# Fitting a nanobody to a bacterial GFA protein

The target was a bacterial protein of the GFA family, or possibly one domain of it. Its binding site combined an acidic helical stretch, exposed strands and a patch of hydrophobic side chains. The binder was a nanobody, and both chains are numbered sequentially.

Target sequence: MILGSCLCGLVKYQSDMLVGPIIFCHCSFCRKSSSSSFSSNSIVDKDTFKVVEGEEYIQTYESSPGKVRHFCSNCHTQLFHSKEGVDKITLKLGTVDTITQDISGLEKFHINCESDRVLTQYENLPKYELGKK

Starting nanobody: QVQLVESGGGLVQAGGSLRLSCAASGYISRYNAIGWFRQAPGKEREGVAAMYTFTGRTLYADSVKGRFTISRDKGKNTVYLQMDSLKPEDTATYYCAAARSTKGFERYEQWGQGTQVTVSS

Predicted complex (target, then binder):
Amino acid sequence: MILGSCLCGLVKYQSDMLVGPIIFCHCSFCRKSSSSSFSSNSIVDKDTFKVVEGEEYIQTYESSPGKVRHFCSNCHTQLFHSKEGVDKITLKLGTVDTITQDISGLEKFHINCESDRVLTQYENLPKYELGKK
Amino acid sequence: QVQLVESGGGLVQAGGSLRLSCAASGYISRYNAIGWFRQAPGKEREGVAAMYTFTGRTLYADSVKGRFTISRDKGKNTVYLQMDSLKPEDTATYYCAAARSTKGFERYEQWGQGTQVTVSS
Repeated sequence: MILGSCLCGLVKYQSDMLVGPIIFCHCSFCRKSSSSSFSSNSIVDKDTFKVVEGEEYIQTYESSPGKVRHFCSNCHTQLFHSKEGVDKITLKLGTVDTITQDISGLEKFHINCESDRVLTQYENLPKYELGKK
Repeated sequence: QVQLVESGGGLVQAGGSLRLSCAASGYISRYNAIGWFRQAPGKEREGVAAMYTFTGRTLYADSVKGRFTISRDKGKNTVYLQMDSLKPEDTATYYCAAARSTKGFERYEQWGQGTQVTVSS
């Protein structure tokens, strides 16, 4: 079970499980559409994905032919993207509120790193459970 | 931009039926919704029926509910309006339109050129 939402809570979705790897994408489209140094993504089957609340608040943007990004029109959170003729949905993992699947065994990797290597060179930095003291 | 072209309009007797088609030159999935609007001479344009492209959920104006049905072809960029039990007050130019974000019949941004439907008494 996957449950997710946009920042303002107007758009909510559900799906069954992640069926692909966890992918950190550094291409300019992903960086700009997520306002981040990379987007965090995984895949769900289209047949299991449902917008359960707020579909009237979804705004679409076709970022390349047949590739459509789905945003909340109120808070601008990108929830997922789809591609014409593809039975998979690319879920933006930052929007996940609940996931009951054990994802520790899923393959994870970065792609398109040549686009922005500077912003991802901070591996092995200190980790704080809360804000830095 | 996607171009929208309507067809299937014509003259029909009251109580009859027509099916309108809206052919899109590109992927209708780039829009959050596709809808049908109509405008009679001297009247304001009004929403008739709409469909959210991703979920398939539909909505209808009260005046056509139960008589009109919006649908789309699987694997094709065509949206239909089946109009049954037609009345003289359904006489209008019918437009296909699309929106990247909409609530009800608001904020439609891409429009077809229209097709005439005339219902005689």

The structures were modelled, so every effect on binding described here is a prediction. Each mutant was built from, and compared with, the best design so far, called the baseline. All mutations were in the nanobody.

## CDR1 and CDR2 contacts

Ser29 to His with Tyr31 to Leu gave a predicted loss. Ser29 had hydrogen-bonded to the target's Glu84, while Tyr31 only grazed its Thr60. The mutant could not be placed reliably on the target, leaving the cause unclear.

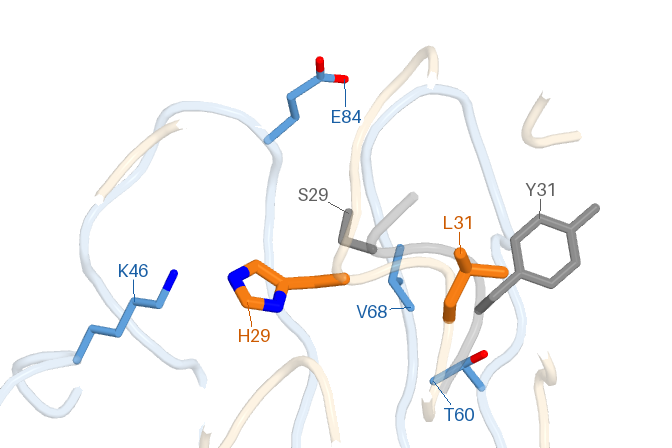
Ser29 to His and Tyr31 to Leu near target Thr60 and Glu84, with old side chains gray, new ones orange and target residues blue. Dashes in these pictures mark polar contacts in a single prediction; the discussion ignores those that don't recur across predictions.

Thr55 to Met in CDR2 with Arg100 to Thr in CDR3 was predicted to strengthen binding, and became the baseline. Thr55 had contacted only the target's Glu55. The longer, greasier methionine also reached target Lys50 and Val51, and hydrogen-bonded to Glu55 through its backbone. Thr100 kept the backbone pairing with target Thr60 and added a hydrogen bond there. Elsewhere, Lys103 gained a hydrogen bond to target Tyr57, while Asn32 lost its bond to the Glu55 backbone. Either mutation could have helped.

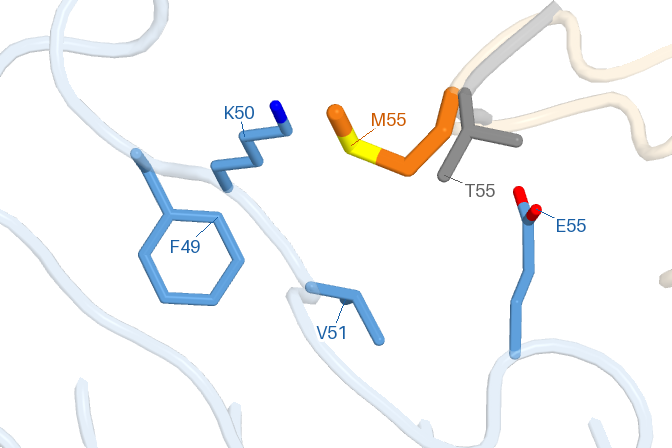
Thr55 to Met beside target Lys50, Val51 and Glu55.

Tyr27 to Lys with Tyr31 to Arg brought a large predicted loss. Tyr27 had rested against the target's Gly66 and Glu84. Positive charges might seem suited to the nearby glutamates, but with both rings replaced, no dependable binding arrangement emerged.

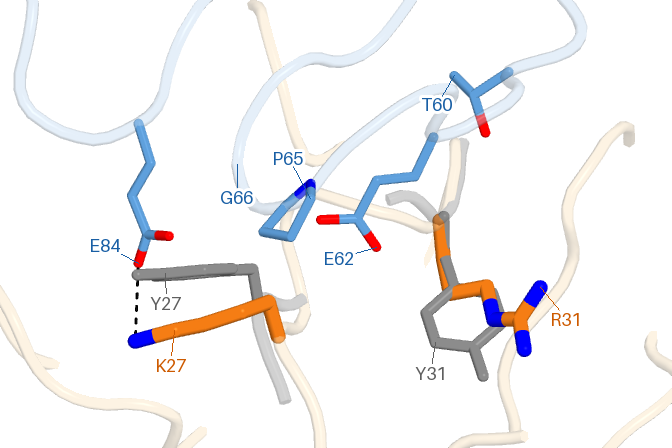
Tyr27 to Lys and Tyr31 to Arg near target Thr60, Gly66 and Glu84.

Phe54 to Leu, with Met55 returned to Thr, made a poorer predicted binder. Phe54 had nestled among the target's Phe49, His70, Phe80 and Ile89, whereas leucine reached only His70 and Phe80. Thr55 gave up target Lys50 and Val51. The Lys103 hydrogen bond and a salt bridge from Arg57 to target Glu56 also disappeared. The smaller side chains probably covered too little hydrophobic surface.

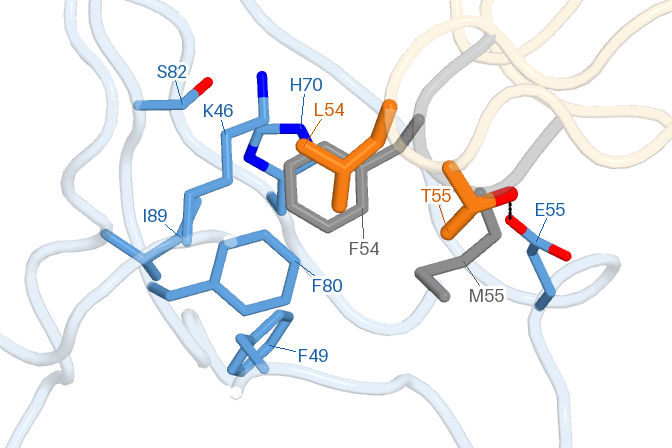
Phe54 to Leu and Met55 to Thr beside target Phe49, Glu55, His70, Phe80 and Ile89.

## The acidic helix and neighbouring strand

Gly56 to Tyr with Lys103 to Trp was predicted to diminish binding sharply. Gly56 had skimmed the target's Glu55, while Lys103 lay against its Glu56 and hydrogen-bonded to its Tyr57. The model found no convincing placement, perhaps because the bulky rings crowded the helix.

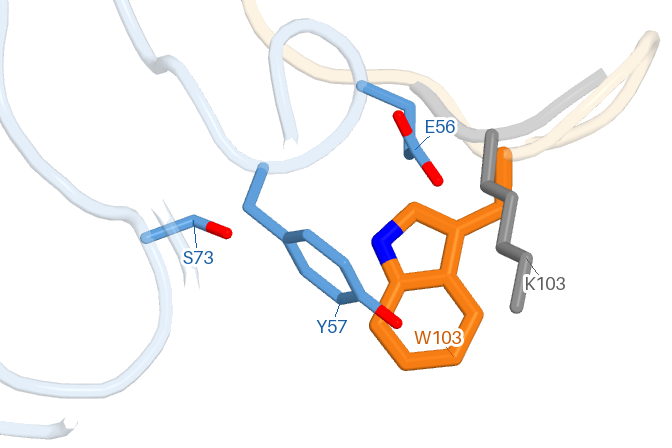
Lys103 to Trp near target Glu56, Tyr57 and Ser73.

Tyr31 to Asn with Lys103 to Met was expected to be a much weaker binder. Methionine has roughly lysine's reach but lacks the charged amine that could bond to target Tyr57. With no trustworthy complex to inspect, that change could not be separated from losing the ring near target Thr60.

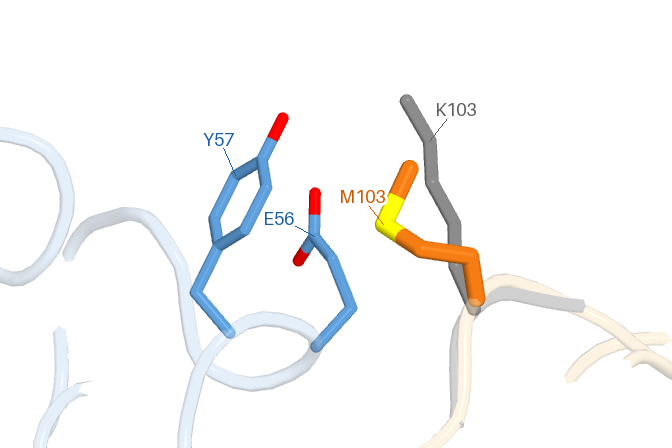
Lys103 to Met near target Glu56 and Tyr57.

In CDR3, Thr100 to Ser with Ser101 to Asp was predicted to weaken binding. Ser100 kept the backbone pairing with target Thr60 but lost the additional hydrogen bond. Asp101 still touched target Gln59, though its negative charge may have suited this acidic surface poorly. Arg57 also lost its salt bridge to target Glu55.

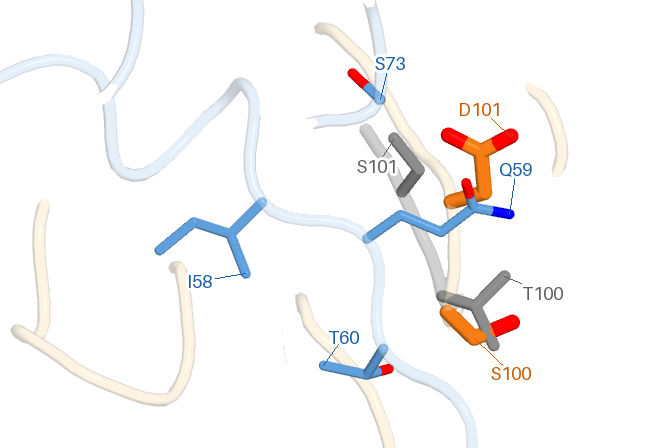
Thr100 to Ser and Ser101 to Asp along target Ile58, Gln59 and Thr60.

Arg57 to Thr in CDR2 with Thr102 to Ala in CDR3 yielded a predicted gain and was carried forward. Arginine's salt bridges to the target's Glu55 and Glu56 gave way to a threonine hydrogen bond with Glu55. Position 102 stayed marginal to the interface, and Lys103 settled against target Tyr57. Exposed salt bridges often contribute little because water competes for the charges, but the contacts did not clearly explain the gain.

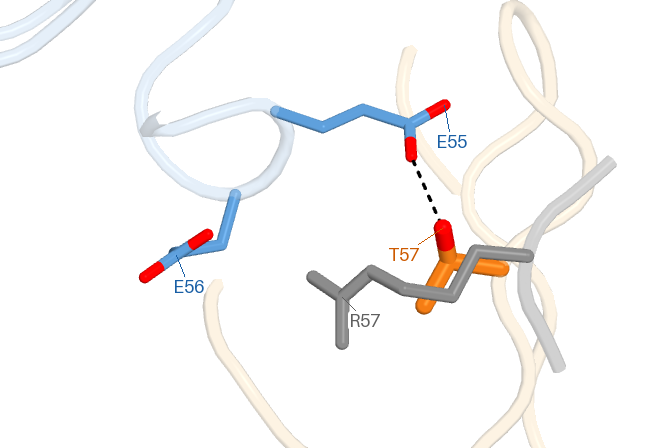
Arg57 to Thr beside target Glu55 and Glu56.

## CDR1 and CDR3 around the target's strand and loops

Tyr31 to Phe with Ile34 to Val, both in CDR1, was predicted to boost binding and became the baseline. Phe31 brushed target Thr60 as lightly as tyrosine had, and neither residue at 34 made lasting target contact. With the contacts unchanged, an effect on the loop's own shape was one possibility.

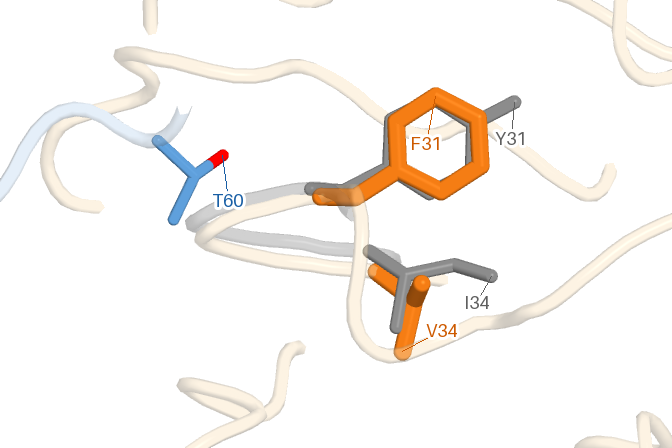
Tyr31 to Phe and Ile34 to Val, with target Thr60.

A predicted loss followed Tyr27 to Arg with Ser101 to Ala. Arg27 still met the target's Gly66 and Glu84, without forming a salt bridge, and Ala101 still met its Gln59. Phe54 lost a contact with target Val51, but little else accounted for the result.

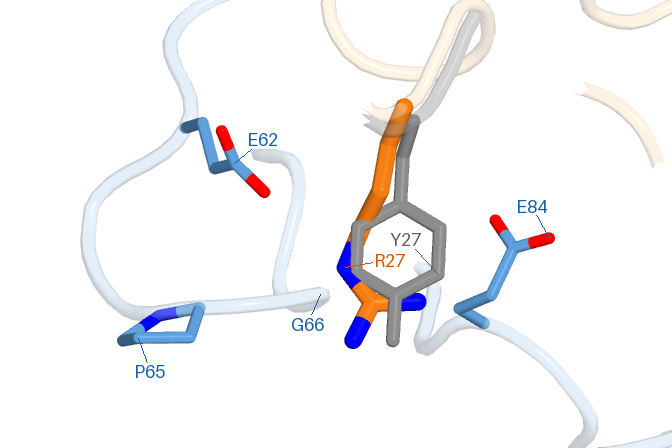
Tyr27 to Arg near target Pro65, Gly66 and Glu84.

Phe31 to Leu with Lys103 to Asn made a far poorer predicted binder. The pair removed the ring near target Thr60 and shortened the side chain that had reached target Glu56 and Tyr57. The mutant's position on the target was too uncertain to show which mattered.

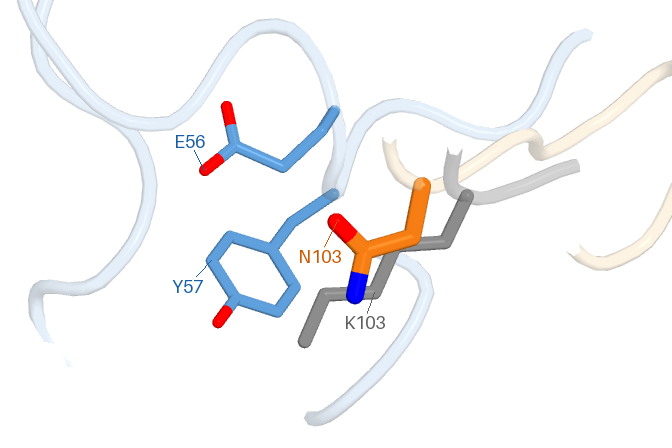
Lys103 to Asn near target Glu56 and Tyr57.

Tyr27 to Trp with Arg30 to Lys was expected to be a weaker binder. Tryptophan added the target's Pro65 to the Gly66 and Glu84 contacts. Lys30 preserved arginine's salt bridge to target Glu62 and its backbone hydrogen bond to Thr60. Nothing in these contacts explained the loss.

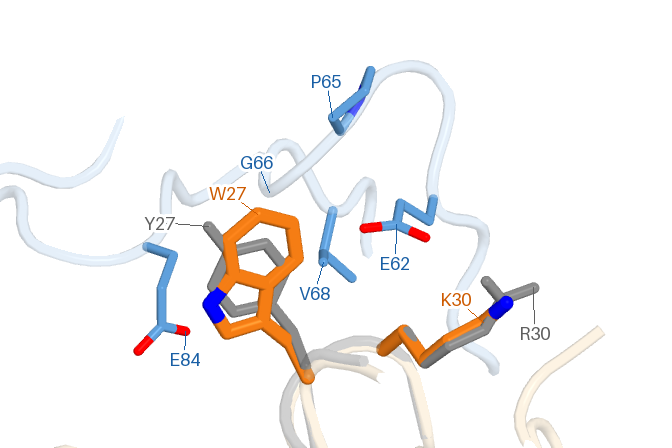
Tyr27 to Trp and Arg30 to Lys beside target Glu62, Pro65, Gly66 and Glu84.

Tyr27 to Gly with Phe31 to Leu produced a steep predicted loss. Both CDR1 rings were gone, including the one resting on target Gly66 and Glu84, and the complex could not be modelled with confidence.

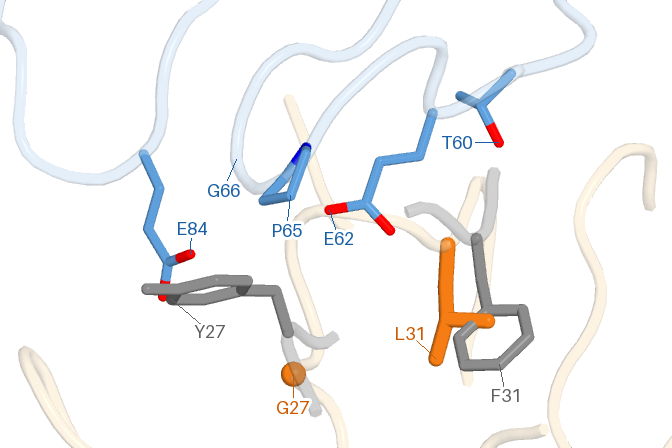
Tyr27 to Gly and Phe31 to Leu near target Thr60, Gly66 and Glu84.

Tyr27 to Gly with Arg30 to Pro was predicted to diminish binding. Gly27 made no sustained target contact. Pro30 kept the backbone bond to target Thr60 and still touched Glu62, but could not form the salt bridge. Because Gly27 allowed a defined complex here, Leu31 probably contributed to the previous mutant's larger loss.

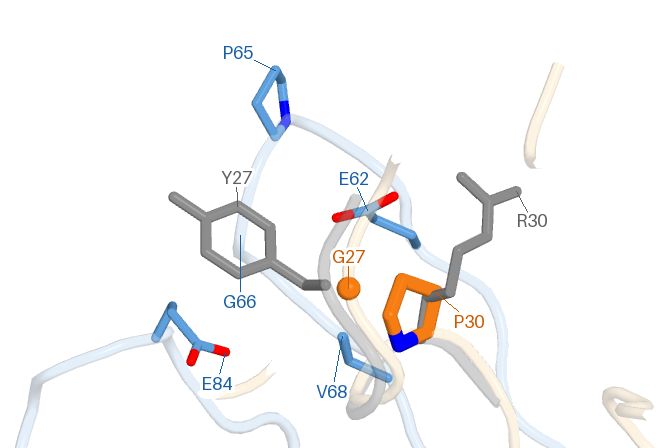
Arg30 to Pro and Tyr27 to Gly near target Glu62, Gly66 and Glu84.

Ser101 to Tyr with Lys103 to Phe resulted in a predicted loss. Tyr101 extended past the target's Gln59 to its Ser73. Phe103 still lay against target Glu56 and Tyr57 but had no way to hydrogen-bond to the tyrosine. The added surface may not have made up for the missing amine.

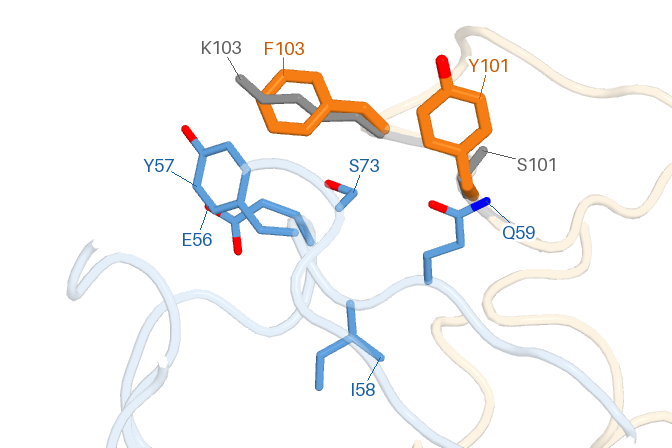
Ser101 to Tyr and Lys103 to Phe beside target Glu56, Tyr57, Gln59 and Ser73.

Tyr27 to Thr with Asn32 to Thr was predicted to weaken binding greatly. Thr27 touched target Glu84 but no longer Gly66, and Lys103 lay less closely against target Tyr57. Thr32 retained asparagine's hydrogen bonds to target Ile58 and Thr60. These modest changes did not account for so large a loss.

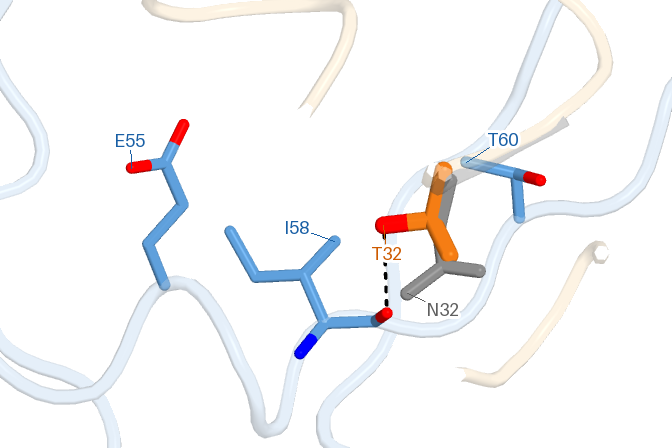
Asn32 to Thr beside target Glu55, Ile58 and Thr60.

## The final interface

The best design carried Tyr31 to Phe, Ile34 to Val, Thr55 to Met, Arg57 to Thr, Arg100 to Thr and Thr102 to Ala. It was a far better predicted binder than the starting nanobody, with a moderately confident modelled interface.

Final nanobody: QVQLVESGGGLVQAGGSLRLSCAASGYISRFNAVGWFRQAPGKEREGVAAMYTFMGTTLYADSVKGRFTISRDKGKNTVYLQMDSLKPEDTATYYCAAATSAKGFERYEQWGQGTQVTVSS

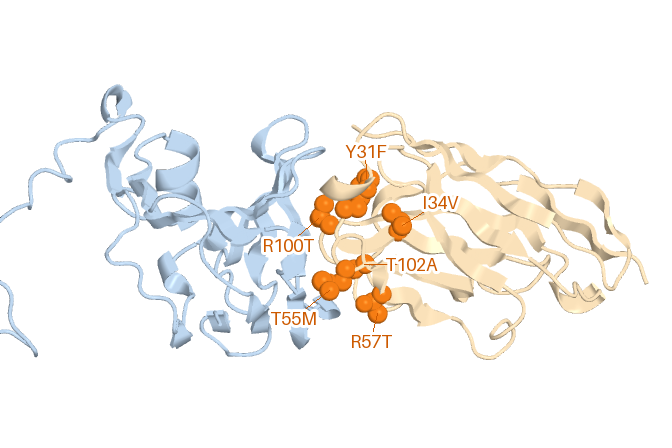
The final complex, with the target pale blue, the nanobody pale orange and side chains that differ from the start as orange spheres.

## What this target wants

Mutations came in pairs, so preferences at single positions remain inferences. In CDR2, the predictions favored large hydrophobic side chains: Phe54 against the target's Phe49, Val51, Phe80 and Ile89, and Met55 across its Lys50 and Val51. Tyr52 rested on the acidic helix, where a small polar Thr57 sufficed to bond with target Glu55.

Along the target's Ile58 to Thr60 strand, they favored backbone hydrogen bonding from Arg30, Asn32 and Thr100, with a small Ser101 beside target Gln59. Arg30 also paired with target Glu62, while Tyr27 and Ser29 met target Glu84. Lys103 offered both length and a hydrogen-bond donor for target Tyr57.

The predictions argued against replacing Tyr27 or Lys103, shrinking the side chains at 54 and 55, or removing the ring at 31, even though it scarcely touched the target. They gave no support to adding positive charge simply because the site is acidic.